# Changing the loops of an antibody against a YjgF-like protein

The surface this antibody covers is built mostly from loops, with a few helical residues alongside. It belongs to a YjgF-like protein from leotiomyceta, and it offers phenylalanine rings, charged side chains and backbone groups free to form hydrogen bonds. Nothing here is measured in a laboratory: both the structures and the outcomes are computed.

Target sequence: MVYVSGSLGIDPSTGRFVEGTVADRTDQIFRNISAILQEAGSSLKNIVKVNIFLTDMSNFQIMNEAYAKNIPEGVKPVRTCVAVKELPFGSDVEIECIAALDAV

Starting antibody Fv: VH: QVQLVQSGAEVKKPGASVKLSCKASGFDIDDYAISWVRQAPGQGLEWMGEIITLFGKTNYAQKFQGRVTITADTSTSTAYMELSSLRSEDTAVYYCARESAYSTSKSGHYLYYVDESWGQGTLVTVSS VL: DIQMTQSPSSLSASVGDKVTITCHASQGINPSLAWYQQKPGKAPKPLIYAASHLLSGVPSRFSGGGSGADYTLTISSLQPEDFATYYCQQLKYKSPTFGQGTKVEIK

Predicted structure:
């Protein structure tokens, strides 16, 4: 099992948040998670649990649209989404996950 | 309480180097960018560079490229700035600051940066 | 780097006056501009982010405006504690650059 700690919508090459909405930051989070999982011998299709943290639940639908686009078809991971008071770097969204290793 | 406490004043000769420290408390230094800004006597603020420790990323102002090195030690929660080949015009107060992003609306669509918390400053005097 | 030019460089005003400071960027930064207040011997204190949004604890007499490349900081009724130097900073592009500052002095 691969445990991916909370990931932010920060572009690793610049160290800054990607411009745009919480959806754009969600897309960047999944790019970051995908890179971590591939390095560990896994992939997005192997995610079994996702925890999503928002600073305001009014962002849920916009975040969720990007989330759904990034999650592969098939059996969806179990998910928790909660509101928190603040996130690192002043982010509006943070996502952590657990993934199985690739069987093949 | 978010707090940045900087090292004490330094006196240096031209050509020397200086390494300043910035100790963070009340937050995890991995969770924010730390920037360095200087102010020559009677002059304005000048951004020097930043470190984003989580990604091992540094960005430097072009003026200081090649002379400045910004590092961090997460075990001691301390950021450092080293400036080499010192000249008299490097005499200034040097500040560290925590950079953070804020949303402009409750719906949280866009994030915008600001240097929200500043250290007390360290005077570096370069004299022949 | 983006050049930030403040006007005026200094001004004298009385308690109760309305004060307006301008900041011009060498290219569009809308709305990634912050304003800071600095008193002698002290570190800068943030006032405004994203051109017009007040940070927590900043009095409502402070306001920001503008768009594109041209921005303003307004103090609607100057108080004794507002005599300080004010800086703008762009944070849209790398090397977040500051304006040269505007000193607000007692008349």
């Amino acid at each position: 099992m691969v445990y991916v700690s909370g990931s932010l919508g920060i572009d690793p090459s610049t160290g800054r948040f990607v411009e745009g909405t919480v959806a754009d930051r969600t897309d960047q989070i999944f790019r970051n998670i995908s890179a971590i999982l591939q390095e560990a011998g896994s992939s997005l299709k192997n995610i079994v649990k996702v925890n999503i943290f928002l600073t305001d639940m009014s962002n849920f639908q916009i975040m969720n649209e990007a989330y759904a686009k990034n999650i592969p078809e098939g059996v969806k991971p179990v998910r928790t989404c909660v509101a928190v008071k603040e996130l690192p770097f002043g982010s509006d969204v943070e996502i952590e996950c657990i993934a199985a290793l690739d069987a093949v | 309480q978010v707090q940045l406490v900087q090292s004490g004043a330094e006196v240096k000769k031209p050509g020397a180097s200086v390494k300043l420290s910035c100790k963070a408390s009340g937050f995890d230094i991995d969770d924010y960018a730390i920037s360095w800004v200087r102010q020559a006597p009677g002059q304005g603020l000048e951004w020097m560079g930043e470190i984003i420790t989580l990604f091992g990323k540094t960005n430097y102002a072009q003026k200081f490229q090649g002379r400045v090195t910004i590092t961090a030690d997460t075990s001691t929660s301390t950021a450092y700035m080293e400036l080499s080949s010192l000249r008299s015009e490097d005499t200034a107060v040097y500040y560290c600051a925590r950079e953070s992003a804020y949303s402009t609306s409750k719906s949280g669509h866009y994030l915008y940066y600001v240097d929200e918390s500043w250290g007390q400053g360290t005077l570096v005097t370069v004299s022949s | 780097d983006i050049q930030m030019t403040q006007s005026p460089s200094s001004l004298s005003a009385s308690v109760g006056d309305k004060v307006t400071i301008t900041c011009h960027a060498s290219q569009g930064i809308n709305p990634s501009l912050a304003w800071y207040q600095q008193k002698p011997g002290k570190a800068p204190k943030p006032l405004i982010y994203a051109a017009s949004h007040l940070l927590s604890g900043v009095p409502s007499r402070f306001s920001g405006g503008g768009s594109g490349a041209d921005y303003t900081l307004t103090i609607s009724s100057l108080q004794p504690e507002d005599f300080a130097t004010y800086y703008c900073q762009q944070l849209k592009y790398k090397s977040p650059t500051f304006g040269q500052g505007t000193k607000v002095e007692i008349k």

Numbering runs sequentially along each chain, not by an antibody scheme. Each candidate is made from the template, meaning the best design so far, and compared with it.

## Heavy-chain D31N + H109D

Problem: What happens when CDR-H1 loses a negative charge and CDR-H3 gains one?

Solution: The candidate underperforms in silico. In the template, heavy-chain Asp31 rests against target Pro88 and shares a backbone hydrogen bond with target Phe89, while the backbone of heavy-chain His109 bonds to target Thr21 and Arg25. The candidate has no reliable placement, so the cause is unclear.

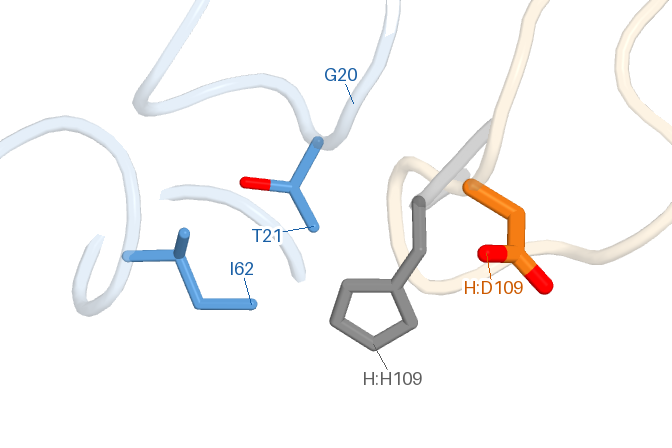
Heavy-chain H109D, with the old side chain gray, the new one orange, and target Gly20, Thr21 and Ile62 blue. The close-ups each come from a single predicted structure, whose polar contacts are dashed; only those that persist from model to model count as bonds in the text.

## Heavy-chain L54D + light-chain L91Y

Problem: How do aspartate and tyrosine fare in place of two leucines?

Solution: This is a poorer predicted binder. Heavy-chain Leu54 in CDR-H2 lies against target Phe89, and light-chain Leu91 in CDR-L3 bonds through its backbone to target Arg16. A charge beside the nonpolar ring may be costly, but the new pose is uncertain and either change could be responsible.

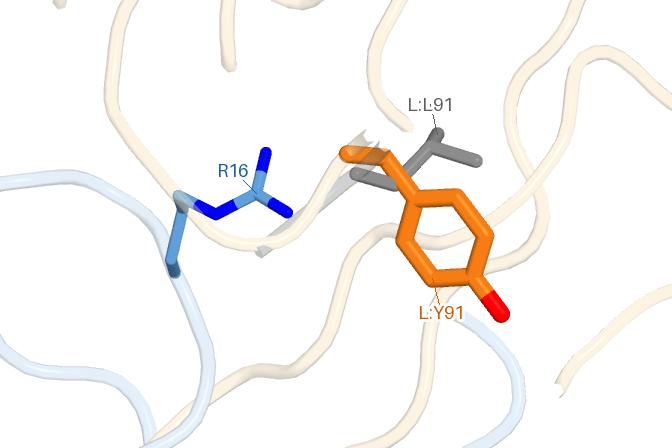
Light-chain L91Y, overlaid on the template's pose, with target Arg16.

## Heavy-chain D30L + H109D

Problem: What does Asp109 do when paired with a leucine in CDR-H1?

Solution: The pair outperforms in silico and becomes the template. Heavy-chain position 30 only grazes target Phe89, before and after. Heavy-chain Asp109 keeps the backbone bond to target Arg25 but loses the one to Thr21. An acid may suit that arginine's surroundings, though no new contact at either position explains the gain.

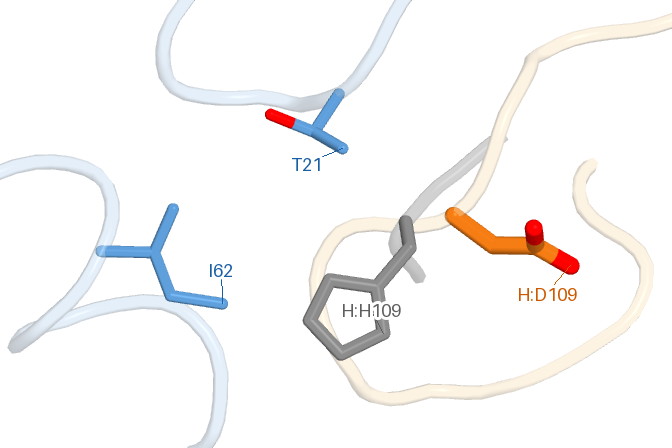
Heavy-chain H109D with target Thr21 and Ile62.

## Heavy-chain K57I + A101N

Problem: What comes of a nonpolar residue in CDR-H2 and an amide in CDR-H3?

Solution: The candidate is expected to be a much weaker binder. Heavy-chain Lys57 bonds to the backbone of target Ser13 and touches Thr14. Heavy-chain Ala101 sits against target Phe17 and pairs its backbone with Phe89. Asparagine might fit poorly there, but no dependable pose confirms it.

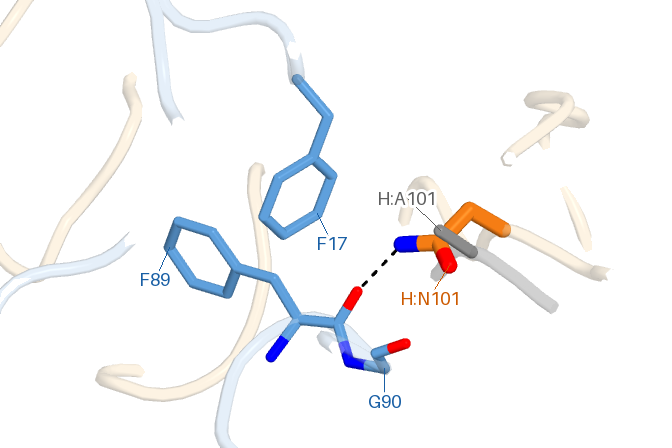
Heavy-chain A101N with target Phe17, Phe89 and Gly90.

## Heavy-chain G108L + Y110F

Problem: How does CDR-H3 respond to gaining a side chain and losing a hydroxyl?

Solution: By the model, it is far less likely to bind. The template's heavy-chain Gly108 makes backbone hydrogen bonds to target Val22 and Asn59, and heavy-chain Tyr110 leans on target Gly20. Leucine may obstruct glycine's close approach, although the new arrangement is unresolved.

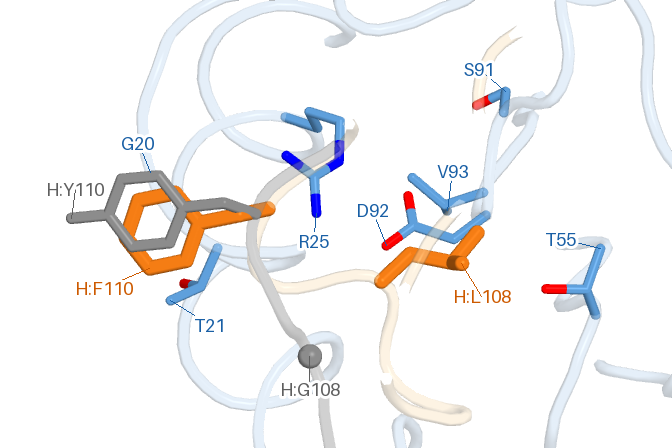
Heavy-chain G108L + Y110F on the template's pose, with target residues including Gly20, Thr21 and Arg25.

## Heavy-chain L30N + K57T

Problem: What is the effect of small polar residues in CDR-H1 and CDR-H2?

Solution: The result is inferior by the score. Heavy-chain Leu30 hardly meets target Phe89, whereas heavy-chain Lys57 reaches target Ser13 and Thr14. Threonine offers less nonpolar surface for packing, but without a trustworthy pose that explanation is tentative.

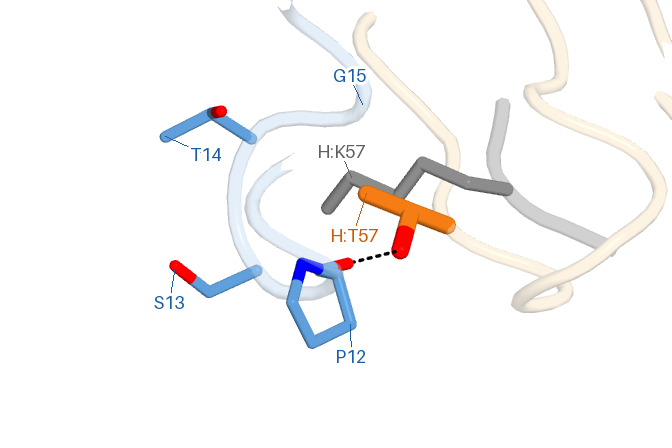
Heavy-chain K57T with target Pro12, Ser13, Thr14 and Gly15.

## Heavy-chain K106N + Y113M

Problem: What if CDR-H3 trades a positive charge and a ring for an amide and a thioether?

Solution: It underperforms badly in silico. Heavy-chain Lys106 touches target Asp56 and makes backbone bonds to Ser58 and Asn59. Heavy-chain Tyr113 lies against target Arg16 and Phe17 and bonds to the latter's backbone. Methionine probably cannot fill both roles, though the candidate's own contacts are uncertain.

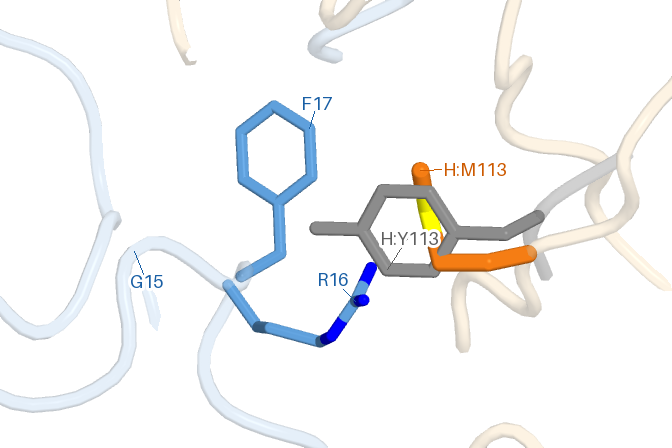
Heavy-chain Y113M with target Gly15, Arg16 and Phe17.

## Heavy-chain Y110I + light-chain P96A

Problem: How do isoleucine in CDR-H3 and alanine in CDR-L3 fare together?

Solution: They make a much poorer predicted binder. Heavy-chain Tyr110 covers target Gly20, while light-chain Pro96 merely brushes target Arg16. Removing proline could loosen its loop, but the model settles on no arrangement that would show this.

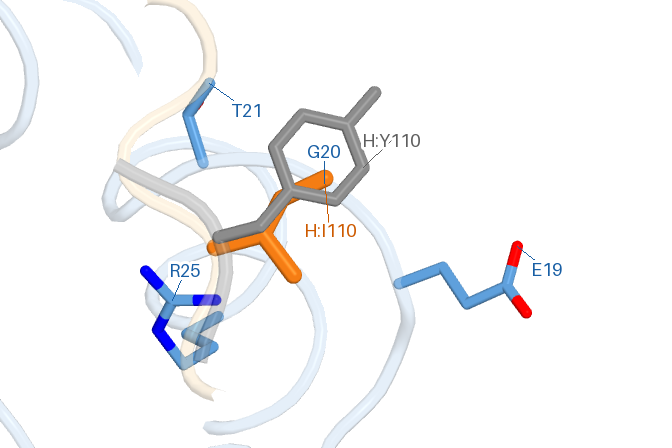
Heavy-chain Y110I on the template's pose, with target Glu19, Gly20, Thr21 and Arg25.

## Heavy-chain K106E + G108P

Problem: What follows from a charge reversal and a proline in CDR-H3?

Solution: This candidate is far inferior by the score. Proline lacks the backbone NH of heavy-chain Gly108, which could disrupt bonding to target Val22 or Asn59. Heavy-chain Glu106 might also repel target Asp56. Both ideas rest on the template, since the new pose is unreliable.

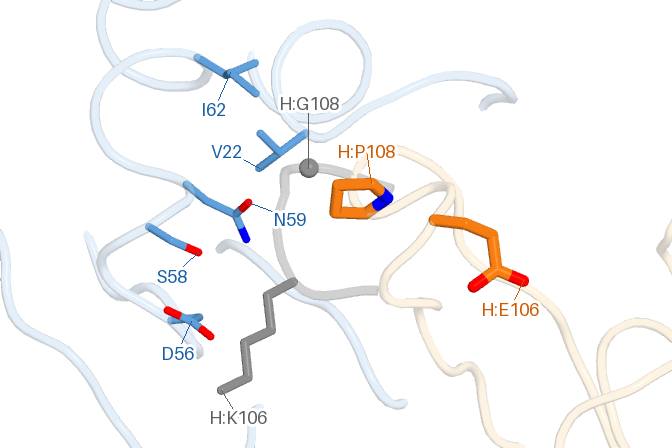
Heavy-chain K106E + G108P on the template's pose, with target residues including Val22, Asp56 and Asn59.

## Heavy-chain K106E + G108L

Problem: What about the same charge reversal with leucine at position 108?

Solution: A much weaker binder is expected here too, again with no clear placement. Leucine retains a backbone NH, so proline's chemistry cannot explain both results. Losing glycine, bringing an acid near target Asp56, or both may be responsible.

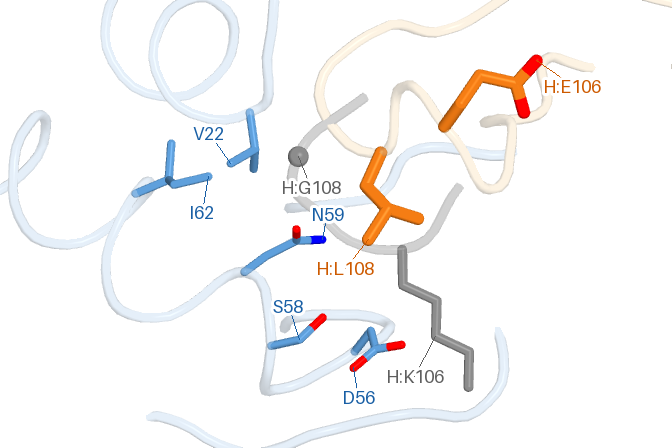
Heavy-chain K106E + G108L on the template's pose, with target residues including Val22, Asp56 and Ser58.

## Heavy-chain D31I + D109H

Problem: What happens when histidine returns to position 109 alongside isoleucine in CDR-H1?

Solution: The candidate is less likely to bind, by the model. Heavy-chain Ile31 preserves the contacts with target Pro88 and Phe89. Heavy-chain His109 keeps the backbone bond to target Arg25 and adds a hydrogen bond to Asn59.

Nearby, however, heavy-chain Lys106 lets go of target Asp56 and Ser58, and heavy-chain Gly108 loses target Val22. These losses may outweigh the added bond.

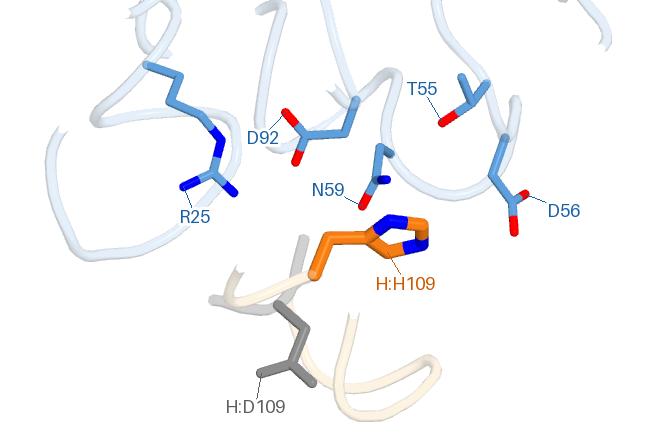
Heavy-chain D109H with target residues including Arg25, Asp56 and Asn59.

## Heavy-chain G108L + D109E

Problem: How does CDR-H3 take larger residues at two adjacent positions?

Solution: It underperforms by a wide margin in silico. In the template, these positions use their backbones to engage target Val22, Asn59 and Arg25. No firm pose emerges, but every candidate replacing heavy-chain Gly108 fares much worse, suggesting a need for glycine even though it is never changed alone.

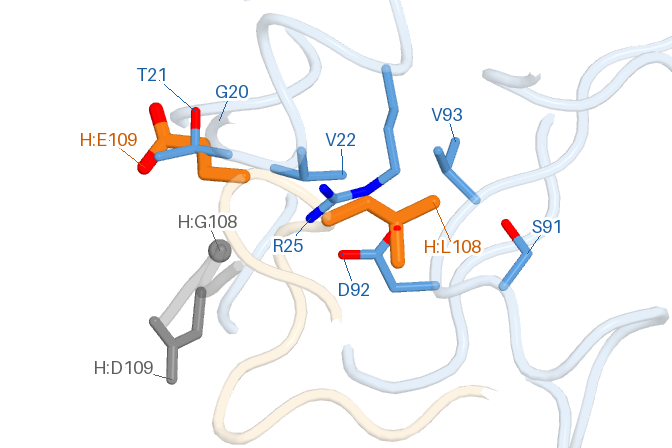
Heavy-chain G108L + D109E on the template's pose, with target residues including Thr21, Val22 and Arg25.

## Heavy-chain D31N + Y113A

Problem: What do an amide at position 31 and a methyl group at 113 produce?

Solution: They produce a far poorer predicted binder, with an uncertain pose. Asparagine resembles the aspartate beside target Pro88 in shape. Alanine, by contrast, removes the ring lying against target Arg16 and Phe17, making it the likelier cause.

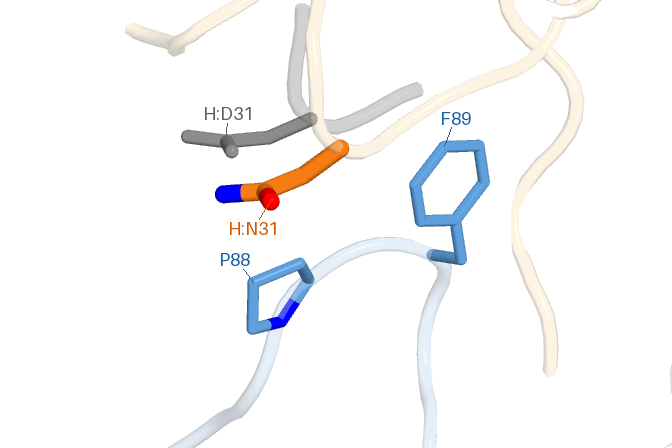
Heavy-chain D31N on the template's pose, with target Pro88 and Phe89.

## Heavy-chain S105E + Y110Q

Problem: What comes of putting glutamate and glutamine into CDR-H3?

Solution: This candidate is expected to be a much stronger binder, and both changes enter the template. Where tyrosine simply rests on target Gly20, heavy-chain Gln110 bonds to that residue's backbone through both its own backbone and its side chain, and touches target Glu19. A flexible amide seems well suited to this exposed backbone.

Heavy-chain Ser107 also gains hydrogen bonds to target Asp56 and Asn59, while heavy-chain Lys106 releases target Asp56 and Ser58. Position 105 has no lasting target contact before or after, though an indirect contribution remains possible.

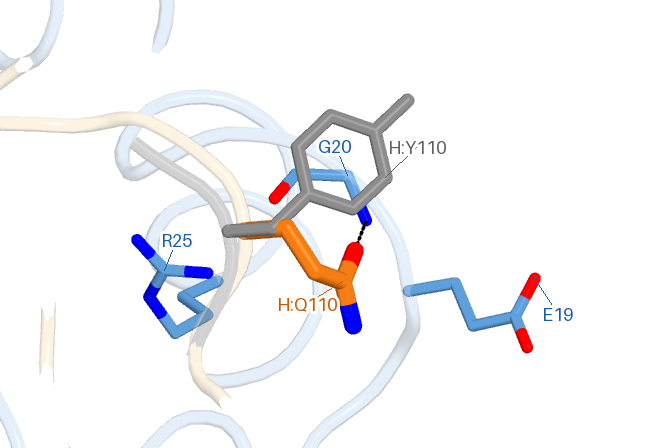
Heavy-chain Y110Q with target Glu19, Gly20 and Arg25.

## Heavy-chain Q110D + light-chain L91I

Problem: What if that glutamine becomes a shorter acid and a CDR-L3 leucine becomes its isomer?

Solution: By the score, the pair is inferior. Heavy-chain Asp110 maintains the bonds to target Gly20 but puts a negative charge beside target Glu19, which may be unfavorable. Light-chain Ile91 loses the backbone bond to target Arg16. Hydrogen bonds from heavy-chain Asn59 to target Thr14 and from heavy-chain Ser107 to target Asp56 also disappear.

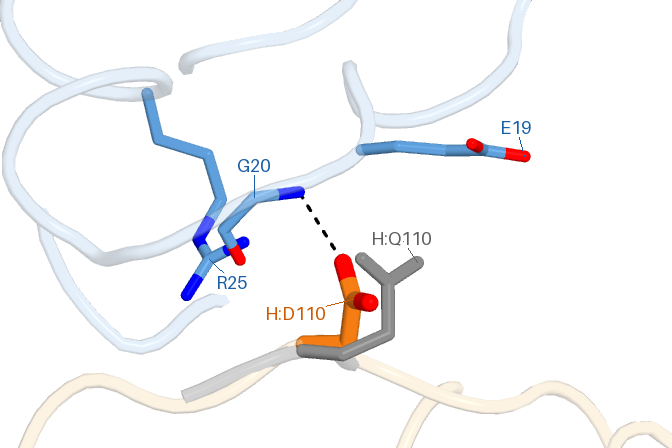
Heavy-chain Q110D with target Glu19, Gly20 and Arg25.

## Heavy-chain D31N + K57I

Problem: What happens when CDR-H1 and CDR-H2 each shed a charge?

Solution: The candidate is a better predicted binder and takes over as the template. Heavy-chain Asn31 retains the contacts with target Pro88 and Phe89. Heavy-chain Ile57 gives up the bond to target Ser13 but stays against Thr14.

Elsewhere, heavy-chain Phe55 gains contact with target Phe89, and heavy-chain Asn59 loses its bond to target Thr14. Added nonpolar packing may compensate for the lost bonds. Both changes also appear in candidates that underperform, so a pair's outcome is no verdict on each member.

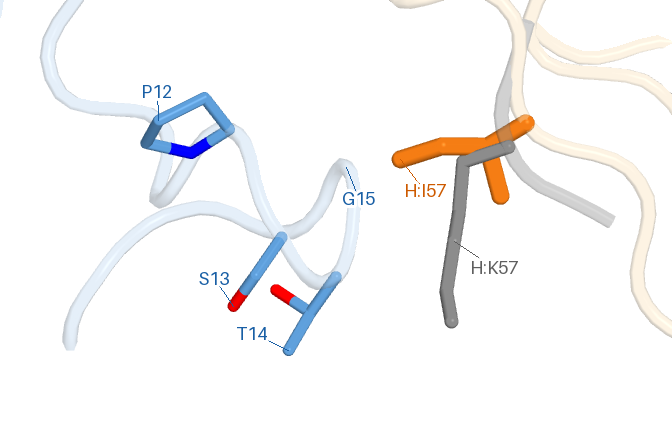
Heavy-chain K57I with target Pro12, Ser13, Thr14 and Gly15.

## Heavy-chain A101N + light-chain K94V

Problem: How does asparagine at position 101 fare alongside valine in CDR-L3?

Solution: The model makes this candidate far less likely to bind. Heavy-chain Asn101 touches target Phe17 and Gly90, but a side-chain bond replaces the backbone pairing with target Phe89. Light-chain Val94 gains contact with target Arg16, and heavy-chain Asn59 and Ser107 gain bonds to target Thr14 and Ser58, respectively.

Against that, heavy-chain Tyr32, Phe55 and Tyr113 lose their packing with target Phe89, Pro12 and Phe17, respectively. The larger residue at 101 may unseat these rings, which would fit both A101N results.

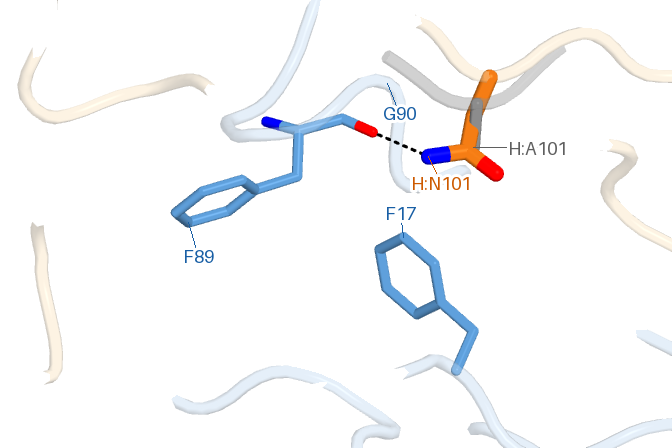
Heavy-chain A101N with target Phe17, Phe89 and Gly90.

## Heavy-chain D30L + D31N + K57I + S105E + H109D + Y110Q

The best design overall carries these changes and the original light chain. It is a far better predicted binder than the start, with a confidently modelled interface.

Final sequence: VH: QVQLVQSGAEVKKPGASVKLSCKASGFDILNYAISWVRQAPGQGLEWMGEIITLFGITNYAQKFQGRVTITADTSTSTAYMELSSLRSEDTAVYYCARESAYSTEKSGDQLYYVDESWGQGTLVTVSS VL: DIQMTQSPSSLSASVGDKVTITCHASQGINPSLAWYQQKPGKAPKPLIYAASHLLSGVPSRFSGGGSGADYTLTISSLQPEDFATYYCQQLKYKSPTFGQGTKVEIK

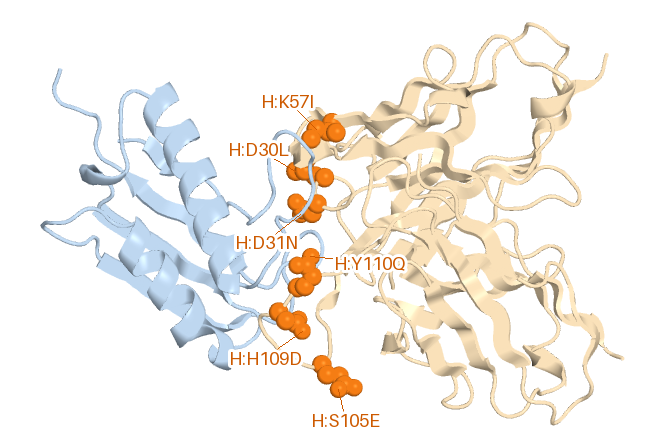
The final complex, with the target pale blue, the binder pale orange and side chains that differ from the start as orange spheres.

## What this target wants from a binder

The predictions favor nonpolar and aromatic cover for the target's phenylalanines. Heavy-chain Tyr32, Ile52, Leu54 and Phe55 gather around target Phe89, while heavy-chain Ala101, Leu111 and Tyr113 meet target Phe17. Complementary charges accompany this packing: heavy-chain Glu50 and Glu99 pair with target Arg16, and light-chain Lys92 with target Glu19.

In CDR-H3, they favor small residues and close hydrogen bonding: alanine at 101, glycine at 108, serine at 107 facing target Asp56 and Asn59, and a neutral amide at 110 beside target Gly20. Heavy-chain positions 31 and 109 bond through their backbones, with asparagine and aspartate in the preferred combination, and isoleucine at 57 packs against target Thr14.

The predictions argue against enlarging heavy-chain Ala101 or Gly108, removing the ring of heavy-chain Tyr113, or placing acids at heavy-chain positions 54, 106 or 110. Because every change comes with a partner, these preferences are inferences, firmest where different pairings agree.